The starting design was an antibody Fv set against a strand-rich face of a TfoX N-terminal domain-containing protein from Microbacterium.

Target: MAESGLEEKRMFGTRAFLLNGRILVGTRKAGVLLVRVSEERGTELLTEPGVSVAVMGKKSMGASWLDIDPAVIEADEELMFWVDAARESAAD

Starting design: VH: EVHLQQSGPELVKPGASVKMSCKTSGYTSTDYPMHWMKQSHGKSLEWIGGIIPVLEKTTYNQKFKVRATLTVGRSSSTAYMDLRSLTSEDSAVYYCVREEEKGGDGSDVWGAGTTVTVSS VL: DIVLTQSPGSLTVSLGQRATISCRASESLIRSGNNYLHWYQQKPGQSPKLLIYRASNLAFGIPARFNGSGSGTDFALTINPVEADDVATYFCQQNKHGDLTFGGGTKLEIK

In silico complex, binder last:
Amino acid sequence: MAESGLEEKRMFGTRAFLLNGRILVGTRKAGVLLVRVSEERGTELLTEPGVSVAVMGKKSMGASWLDIDPAVIEADEELMFWVDAARESAAD
Amino acid sequence: EVHLQQSGPELVKPGASVKMSCKTSGYTSTDYPMHWMKQSHGKSLEWIGGIIPVLEKTTYNQKFKVRATLTVGRSSSTAYMDLRSLTSEDSAVYYCVREEEKGGDGSDVWGAGTTVTVSS
Amino acid sequence: DIVLTQSPGSLTVSLGQRATISCRASESLIRSGNNYLHWYQQKPGQSPKLLIYRASNLAFGIPARFNGSGSGTDFALTINPVEADDVATYFCQQNKHGDLTFGGGTKLEIK
Repeated sequence: MAESGLEEKRMFGTRAFLLNGRILVGTRKAGVLLVRVSEERGTELLTEPGVSVAVMGKKSMGASWLDIDPAVIEADEELMFWVDAARESAAD
Repeated sequence: EVHLQQSGPELVKPGASVKMSCKTSGYTSTDYPMHWMKQSHGKSLEWIGGIIPVLEKTTYNQKFKVRATLTVGRSSSTAYMDLRSLTSEDSAVYYCVREEEKGGDGSDVWGAGTTVTVSS
Repeated sequence: DIVLTQSPGSLTVSLGQRATISCRASESLIRSGNNYLHWYQQKPGQSPKLLIYRASNLAFGIPARFNGSGSGTDFALTINPVEADDVATYFCQQNKHGDLTFGGGTKLEIK
């Protein structure tokens, strides 16, 4: 079922999770996890420890793109929380 | 309606640099991998490198790593390739391409190409 | 780098006949149950056009007379029946690890 298919790929030396070719979750420099969510969901999640708005170059990407400090992702369970958040924000 | 519009042809001398552009439309280009390819006349394609703008990740074919730089202008939706220290072997058509959107991994949208001619 | 070896280098067929183009990879292209091998058509003077992705899936708008097959290291593109519009060069390409490599190409001509 194509719409259930958040696809995990290894690309450019990293793990990424894609929906229809679009990056929703991936690792950035220093192990930071980048996560795409809805702006509403992102605003809620920004209250969590280790969560901030992603910056590309010098520009904020808005609350739909979150950087998660690797220090708060110690186990696969925490990683899967973020993957699920991305999937849920993309699904209806 | 997805479109990749590449900059026009370049005629340059050996030792020069060129910076070519690829303006994207019809999709959010920061979120998708993009690749650059070289094709010499009558030959197959060579991958130069790729960029995932939102992850700030680039990778390069080792053959081009020293001479090529891939960048993206986020606000202009334009990808760039800067190729330096040109020789006659760099005379080719250069393509920007998007990786497949609908669940595939092939390169489904290609620019029309930028022809670079390095005069001897 | 993963090397892709295409054969033949050129192929001449009659209209209505079957054409088969081979692509062999220097290592398995399977990742997570999928084969990361793709086929492109390039007509003279044009950009390449995606025909087949992940070995056997038709790209959008591609007629069913194009068929991709194979797995692991051995792949084929079959065109049946060949039509005049199919005069082109065909390339296989892999992206298993995100680094892309292409086969040398196969030129298809109609006699």

Binder residues carry H: or L: for the heavy or light chain and are numbered sequentially along each; unprefixed residues are the target's. CDR-H2 lay across Met11, Phe12, Ile23 and Leu34, while binder carboxylates paired with Lys9, Arg22, Arg28 and Arg36. All structures and binding outcomes here were computed, not measured.

The first round put tyrosine in place of L:Arg31, and computed binding went up sharply. The arginine had only grazed Lys9 and Arg10, whereas the tyrosine lay against both and against Glu8, to which it also hydrogen-bonded. A neutral ring probably suited these long side chains better than another positive charge. This design became the parent.

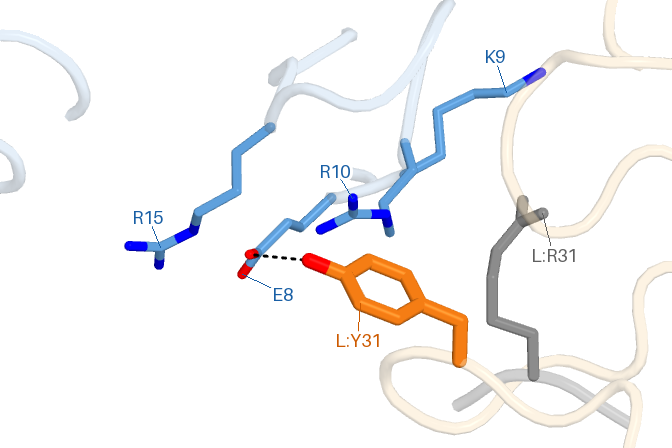
Tyrosine in place of L:Arg31 near Glu8, Lys9, Arg10 and Arg15, with the old side chain gray, the new one orange and the target's residues blue. Each close-up shows one of several predicted models, with close polar atoms joined by dashes; only those that persist from model to model count as bonds in the text.

Methionine in place of H:Ile52, phenylalanine in place of H:Leu55 and arginine in place of L:Tyr31 together came out far behind in the prediction, with no reliable pose. The isoleucine had rested on Met11 and Phe12, and the leucine on Gly26, Arg28 and Leu34. Reshaping both may have compounded the loss of the tyrosine.

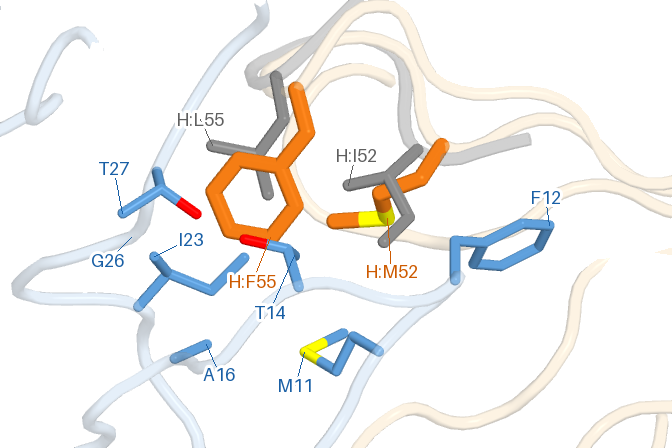
Phenylalanine in place of H:Leu55 and methionine in place of H:Ile52, with Met11, Phe12, Ile23 and Gly26 among the target residues.

Valine in place of L:Asp99 was predicted to be tolerated, with no real gain. Neither side chain touched the target steadily, and the parent was kept.

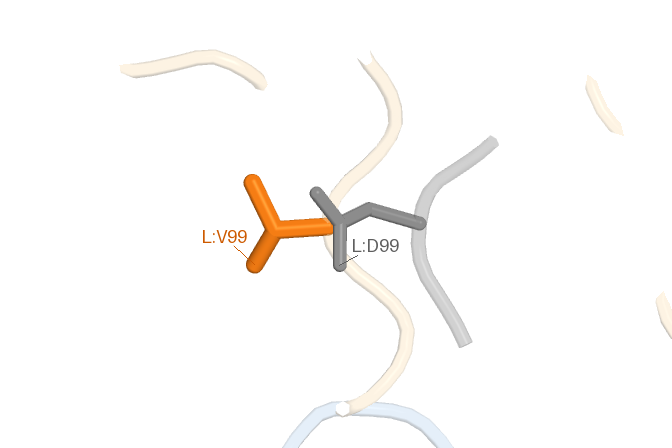
Valine in place of L:Asp99, with no target residue close enough to draw.

Next, tryptophan in place of H:Val54 and isoleucine in place of H:Thr59 made a much poorer predicted binder that could not be placed with confidence. The valine had fitted against Leu34 and Trp65, and the threonine against Phe12. The bulky indole may have lacked room, though neither swap was tested alone.

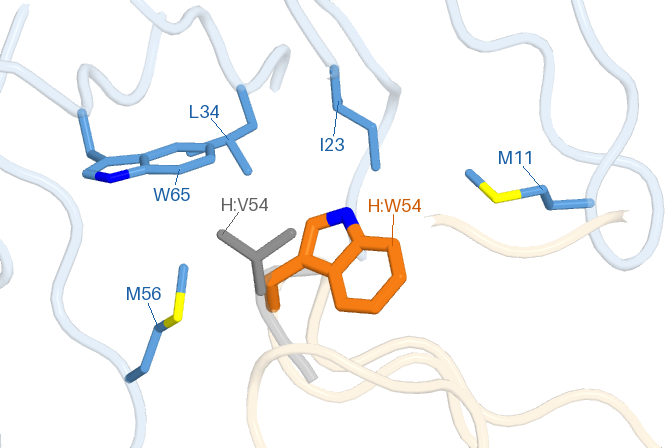
Tryptophan in place of H:Val54, near Ile23, Leu34, Met56 and Trp65.

With tyrosine in place of L:Ser32 and glutamine in place of L:Gly98, computed binding fell steeply and the pose became uncertain. The serine had just reached Glu8, and the glycine had skimmed Arg10, Met11 and Phe12. Such light contact need not mean spare room, and either larger residue could have crowded the target.

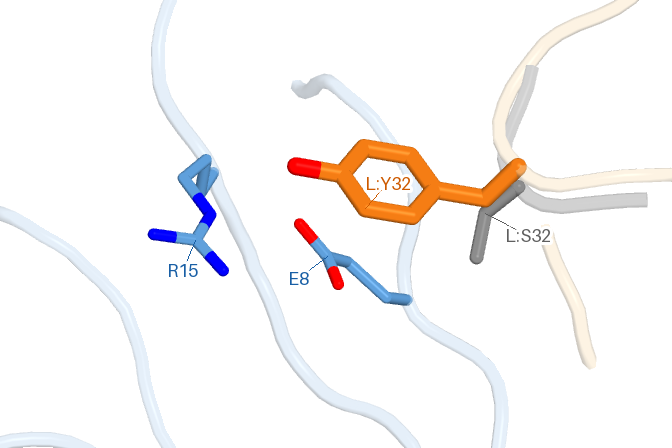
Tyrosine in place of L:Ser32 near Glu8 and Arg15, with the variant laid onto the parent's pose.

The sixth round combined leucine in place of H:Lys57, asparagine in place of H:Glu100 and isoleucine in place of H:Glu101, and came out ahead in the prediction. H:Leu57 kept the lysine's contact with Phe12 but gave up its hydrogen bonds to Thr14 and the Thr27 backbone. Position H:100 made no steady contact either way. H:Glu101 had formed a salt bridge with Lys9 while lying close to the like-charged Glu7; the isoleucine instead settled against Leu18 and Ile23. Nonpolar contact may have been worth more than those mixed charge interactions. All three swaps were carried forward.

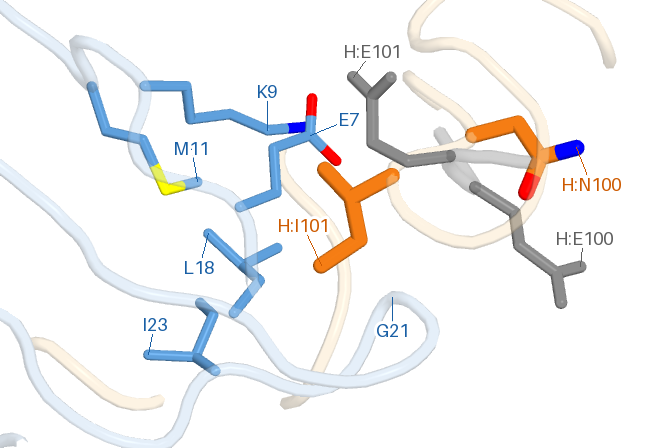
Isoleucine in place of H:Glu101 and asparagine in place of H:Glu100, with Glu7, Lys9, Leu18 and Ile23 among the target residues.

Leucine in place of H:Gly50 with serine in place of H:Ile52 was predicted to be severely damaging, and no dependable pose emerged. The pair added bulk where glycine had brushed Phe12 and removed nonpolar surface where isoleucine had met Met11 and Phe12. Either could have spoiled the fit.

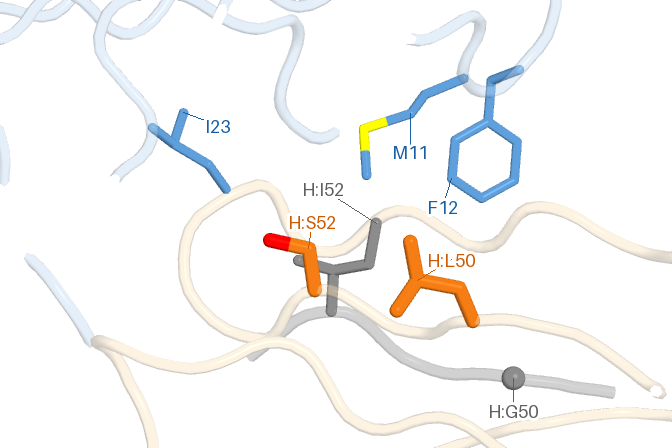
Serine in place of H:Ile52 and leucine in place of H:Gly50, near Met11, Phe12 and Ile23.

Glutamate in place of H:Ile101 and proline in place of H:Lys102 left the design less likely to bind, by the model. The glutamate recovered its salt bridge with Lys9, at the cost of isoleucine's packing on Leu18 and Ile23. The proline traded lysine's contact with Gly21 for one with Leu18 and a backbone hydrogen bond to Lys9. The result was consistent with a preference for isoleucine at H:101, although the proline may have contributed.

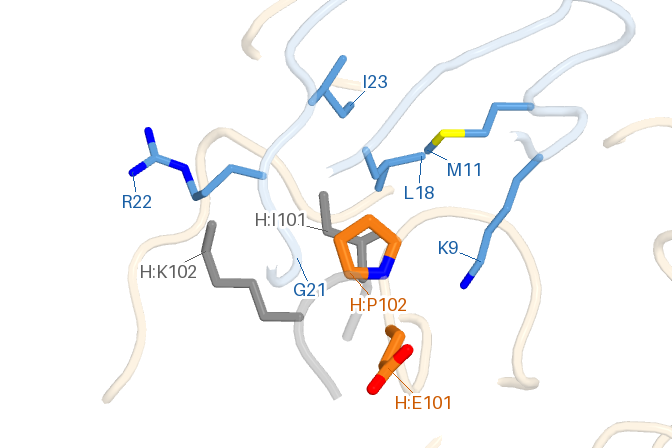
Glutamate in place of H:Ile101 and proline in place of H:Lys102, near Lys9, Leu18, Gly21 and Ile23.

Glutamate in place of H:Asp31, lysine in place of H:Leu55 and glycine in place of H:Glu56 sent computed binding far down, leaving no trustworthy pose. The aspartate had only grazed Ile23, but H:Glu56 had formed a salt bridge with Arg28 and a hydrogen bond to the Gly57 backbone. Removing that carboxylate while bringing a positive charge toward Arg28 was a plausible cause.

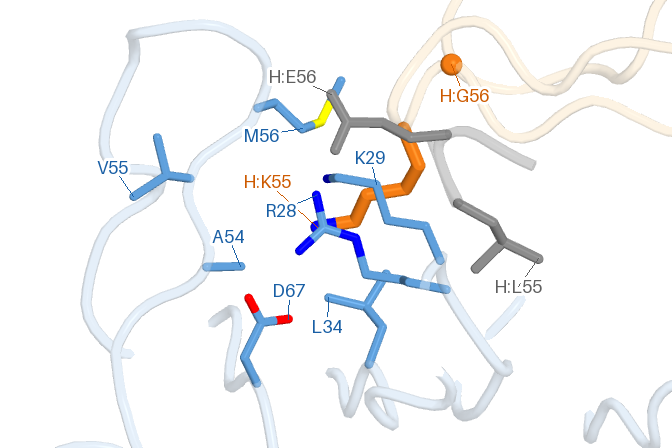
Lysine in place of H:Leu55 and glycine in place of H:Glu56 near Arg28, Leu34 and Met56, with the variant laid onto the parent's pose.

Glutamate in place of H:Leu55, on its own, also gave a far poorer predicted binder with no settled pose. An acid might seem a natural partner for Arg28, but the leucine had lain against Gly26 and Leu34 as well. The site apparently called for nonpolar packing, and burying a carboxylate there would be costly.

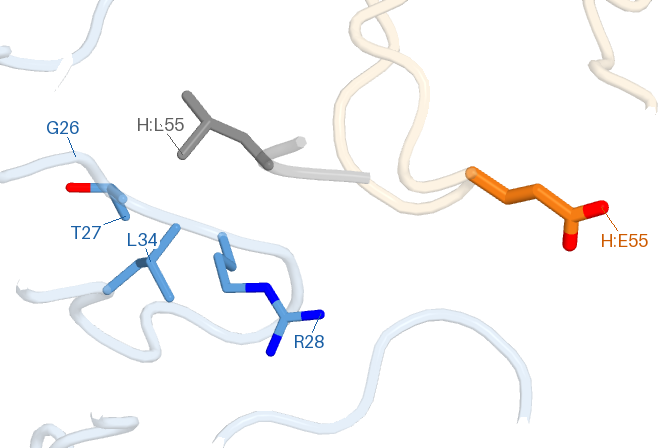
Glutamate in place of H:Leu55 near Gly26, Thr27, Arg28 and Leu34, with the variant laid onto the parent's pose.

Valine in place of H:His35 and phenylalanine in place of H:Leu57 left computed binding about level. Both positions still touched Phe12, and the new ring also reached Thr14. H:Pro33 and H:Trp47 gained contact with Phe12, but L:His97 lost its backbone hydrogen bond to that residue, so gains and losses may have cancelled. The parent was unchanged.

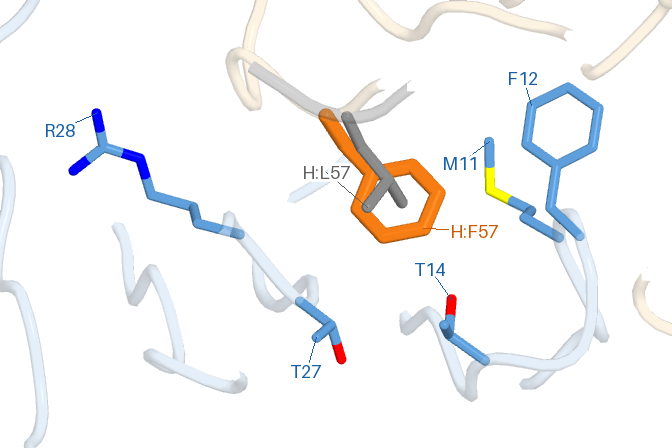
Phenylalanine in place of H:Leu57, near Phe12, Thr14, Thr27 and Arg28.

The twelfth round, with aspartate in place of H:Leu55, valine in place of H:Leu57 and leucine in place of H:Ile101, fell far behind in the prediction and yielded no clear pose. The latter two swaps kept nonpolar groups at positions that had faced Phe12, Leu18 and Ile23. Given the glutamate result, the acid at H:55 was the likeliest cause.

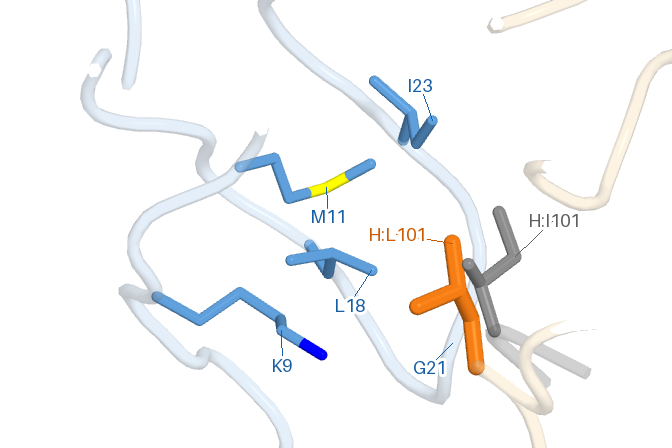
Leucine in place of H:Ile101, near Lys9, Met11, Leu18 and Ile23.

Aspartate in place of H:Thr30 together with valine in place of L:Asp99 was predicted to be advantageous, and both entered the parent. Neither position touched the target steadily before or after, but neighbouring H:Asp31 gained packing on Arg22 and Ile23 and a salt bridge with Arg36. The valine alone had made no difference in an earlier parent, which hinted at an indirect effect of H:Asp30.

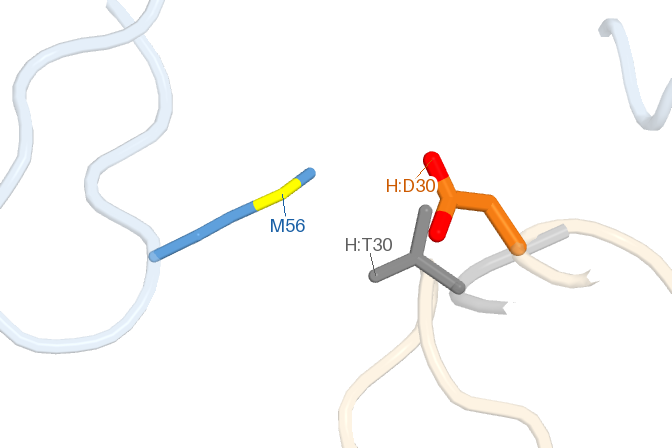
Aspartate in place of H:Thr30, near Met56.

Computed binding went down with arginine in place of H:Asp31 and histidine in place of L:Asn34. The aspartate's packing, its hydrogen bond to the Ile23 backbone and its salt bridge with Arg36 gave way to a positive charge beside Arg36. That reversal probably mattered more than losing the asparagine's faint contact with Glu7.

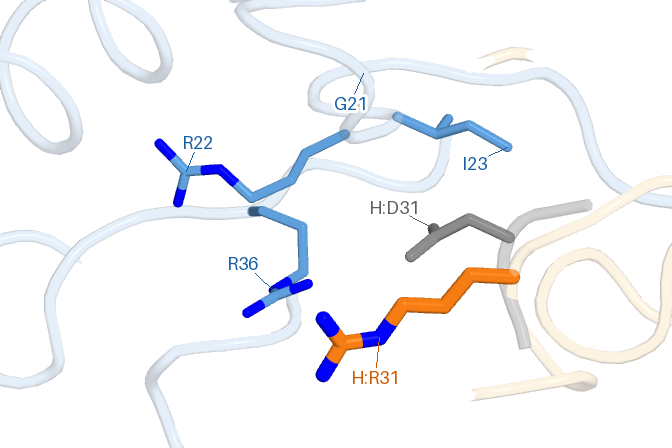
Arginine in place of H:Asp31, near Gly21, Arg22, Ile23 and Arg36.

Proline in place of H:Gly106 and phenylalanine in place of L:Leu100 produced a better predicted binder, which became the parent. Neither position held a steady target contact, so any explanation was indirect. H:Glu99 took over the salt bridge with Lys9 from H:Asp105, which also ceased to lie near Glu7, and L:Val99 came to rest on Phe12. The swaps may have stiffened or repositioned the CDR3 loops.

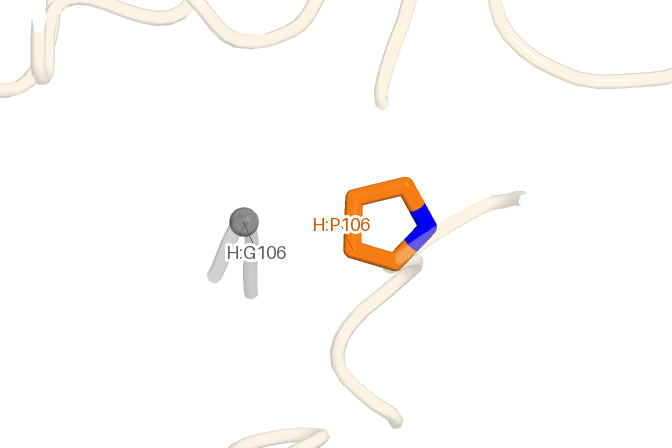
Proline in place of H:Gly106, with the old binder laid onto the new pose and no target residue close enough to draw.

Aspartate in place of H:Leu55 with phenylalanine in place of L:Tyr36 was much less likely to bind, by the model, and had no convincing pose. The tyrosine had merely brushed Glu7, Glu8 and Lys9, whereas the leucine had nestled among Ile23, Gly26, Arg28 and Leu34. Suspicion again fell on the acid.

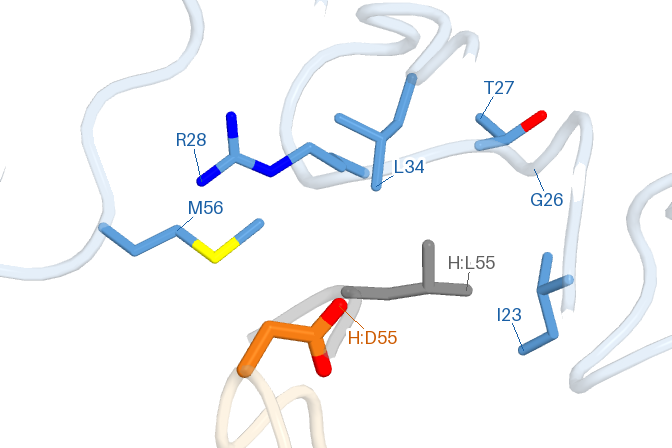
Aspartate in place of H:Leu55 near Ile23, Gly26, Arg28 and Leu34, with the variant laid onto the parent's pose.

The best design overall came from the fifteenth round. It carried H:Asp30, H:Leu57, H:Asn100, H:Ile101, H:Pro106, L:Tyr31, L:Val99 and L:Phe100, and was a far better predicted binder than the start, with a confidently modelled interface.

Final design: VH: EVHLQQSGPELVKPGASVKMSCKTSGYTSDDYPMHWMKQSHGKSLEWIGGIIPVLELTTYNQKFKVRATLTVGRSSSTAYMDLRSLTSEDSAVYYCVRENIKGGDPSDVWGAGTTVTVSS VL: DIVLTQSPGSLTVSLGQRATISCRASESLIYSGNNYLHWYQQKPGQSPKLLIYRASNLAFGIPARFNGSGSGTDFALTINPVEADDVATYFCQQNKHGVFTFGGGTKLEIK

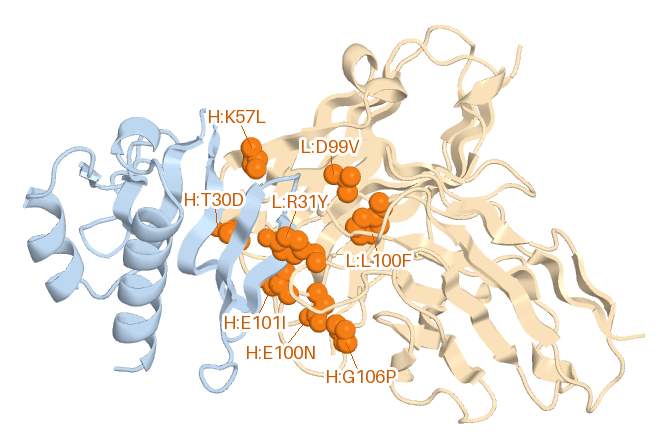
The whole final complex, with the target pale blue, the binder pale orange and side chains that differ from the start as orange spheres.

The predictions favored a nonpolar centre bordered by matched charges. Tyrosine at L:31, lying along Glu8, Lys9 and Arg10, was the one gain traced to a single swap. Leucine at H:55 suited the patch around Gly26 and Leu34, and every variant that replaced it fared far worse. Mostly combined swaps supported aliphatic side chains at H:52 against Met11 and Phe12, at H:54 against Trp65, and at H:101 against Leu18, while H:57 accepted leucine or phenylalanine beside Phe12. Around this centre, the favored design kept acids at H:31, H:56 and H:99 for Arg36, Arg28 and Lys9, and L:Arg54 for Glu7. The predictions argued against charge at H:55 and, less firmly, against positive residues at H:31 or L:31 and extra bulk at H:50, H:54, L:32 or L:98.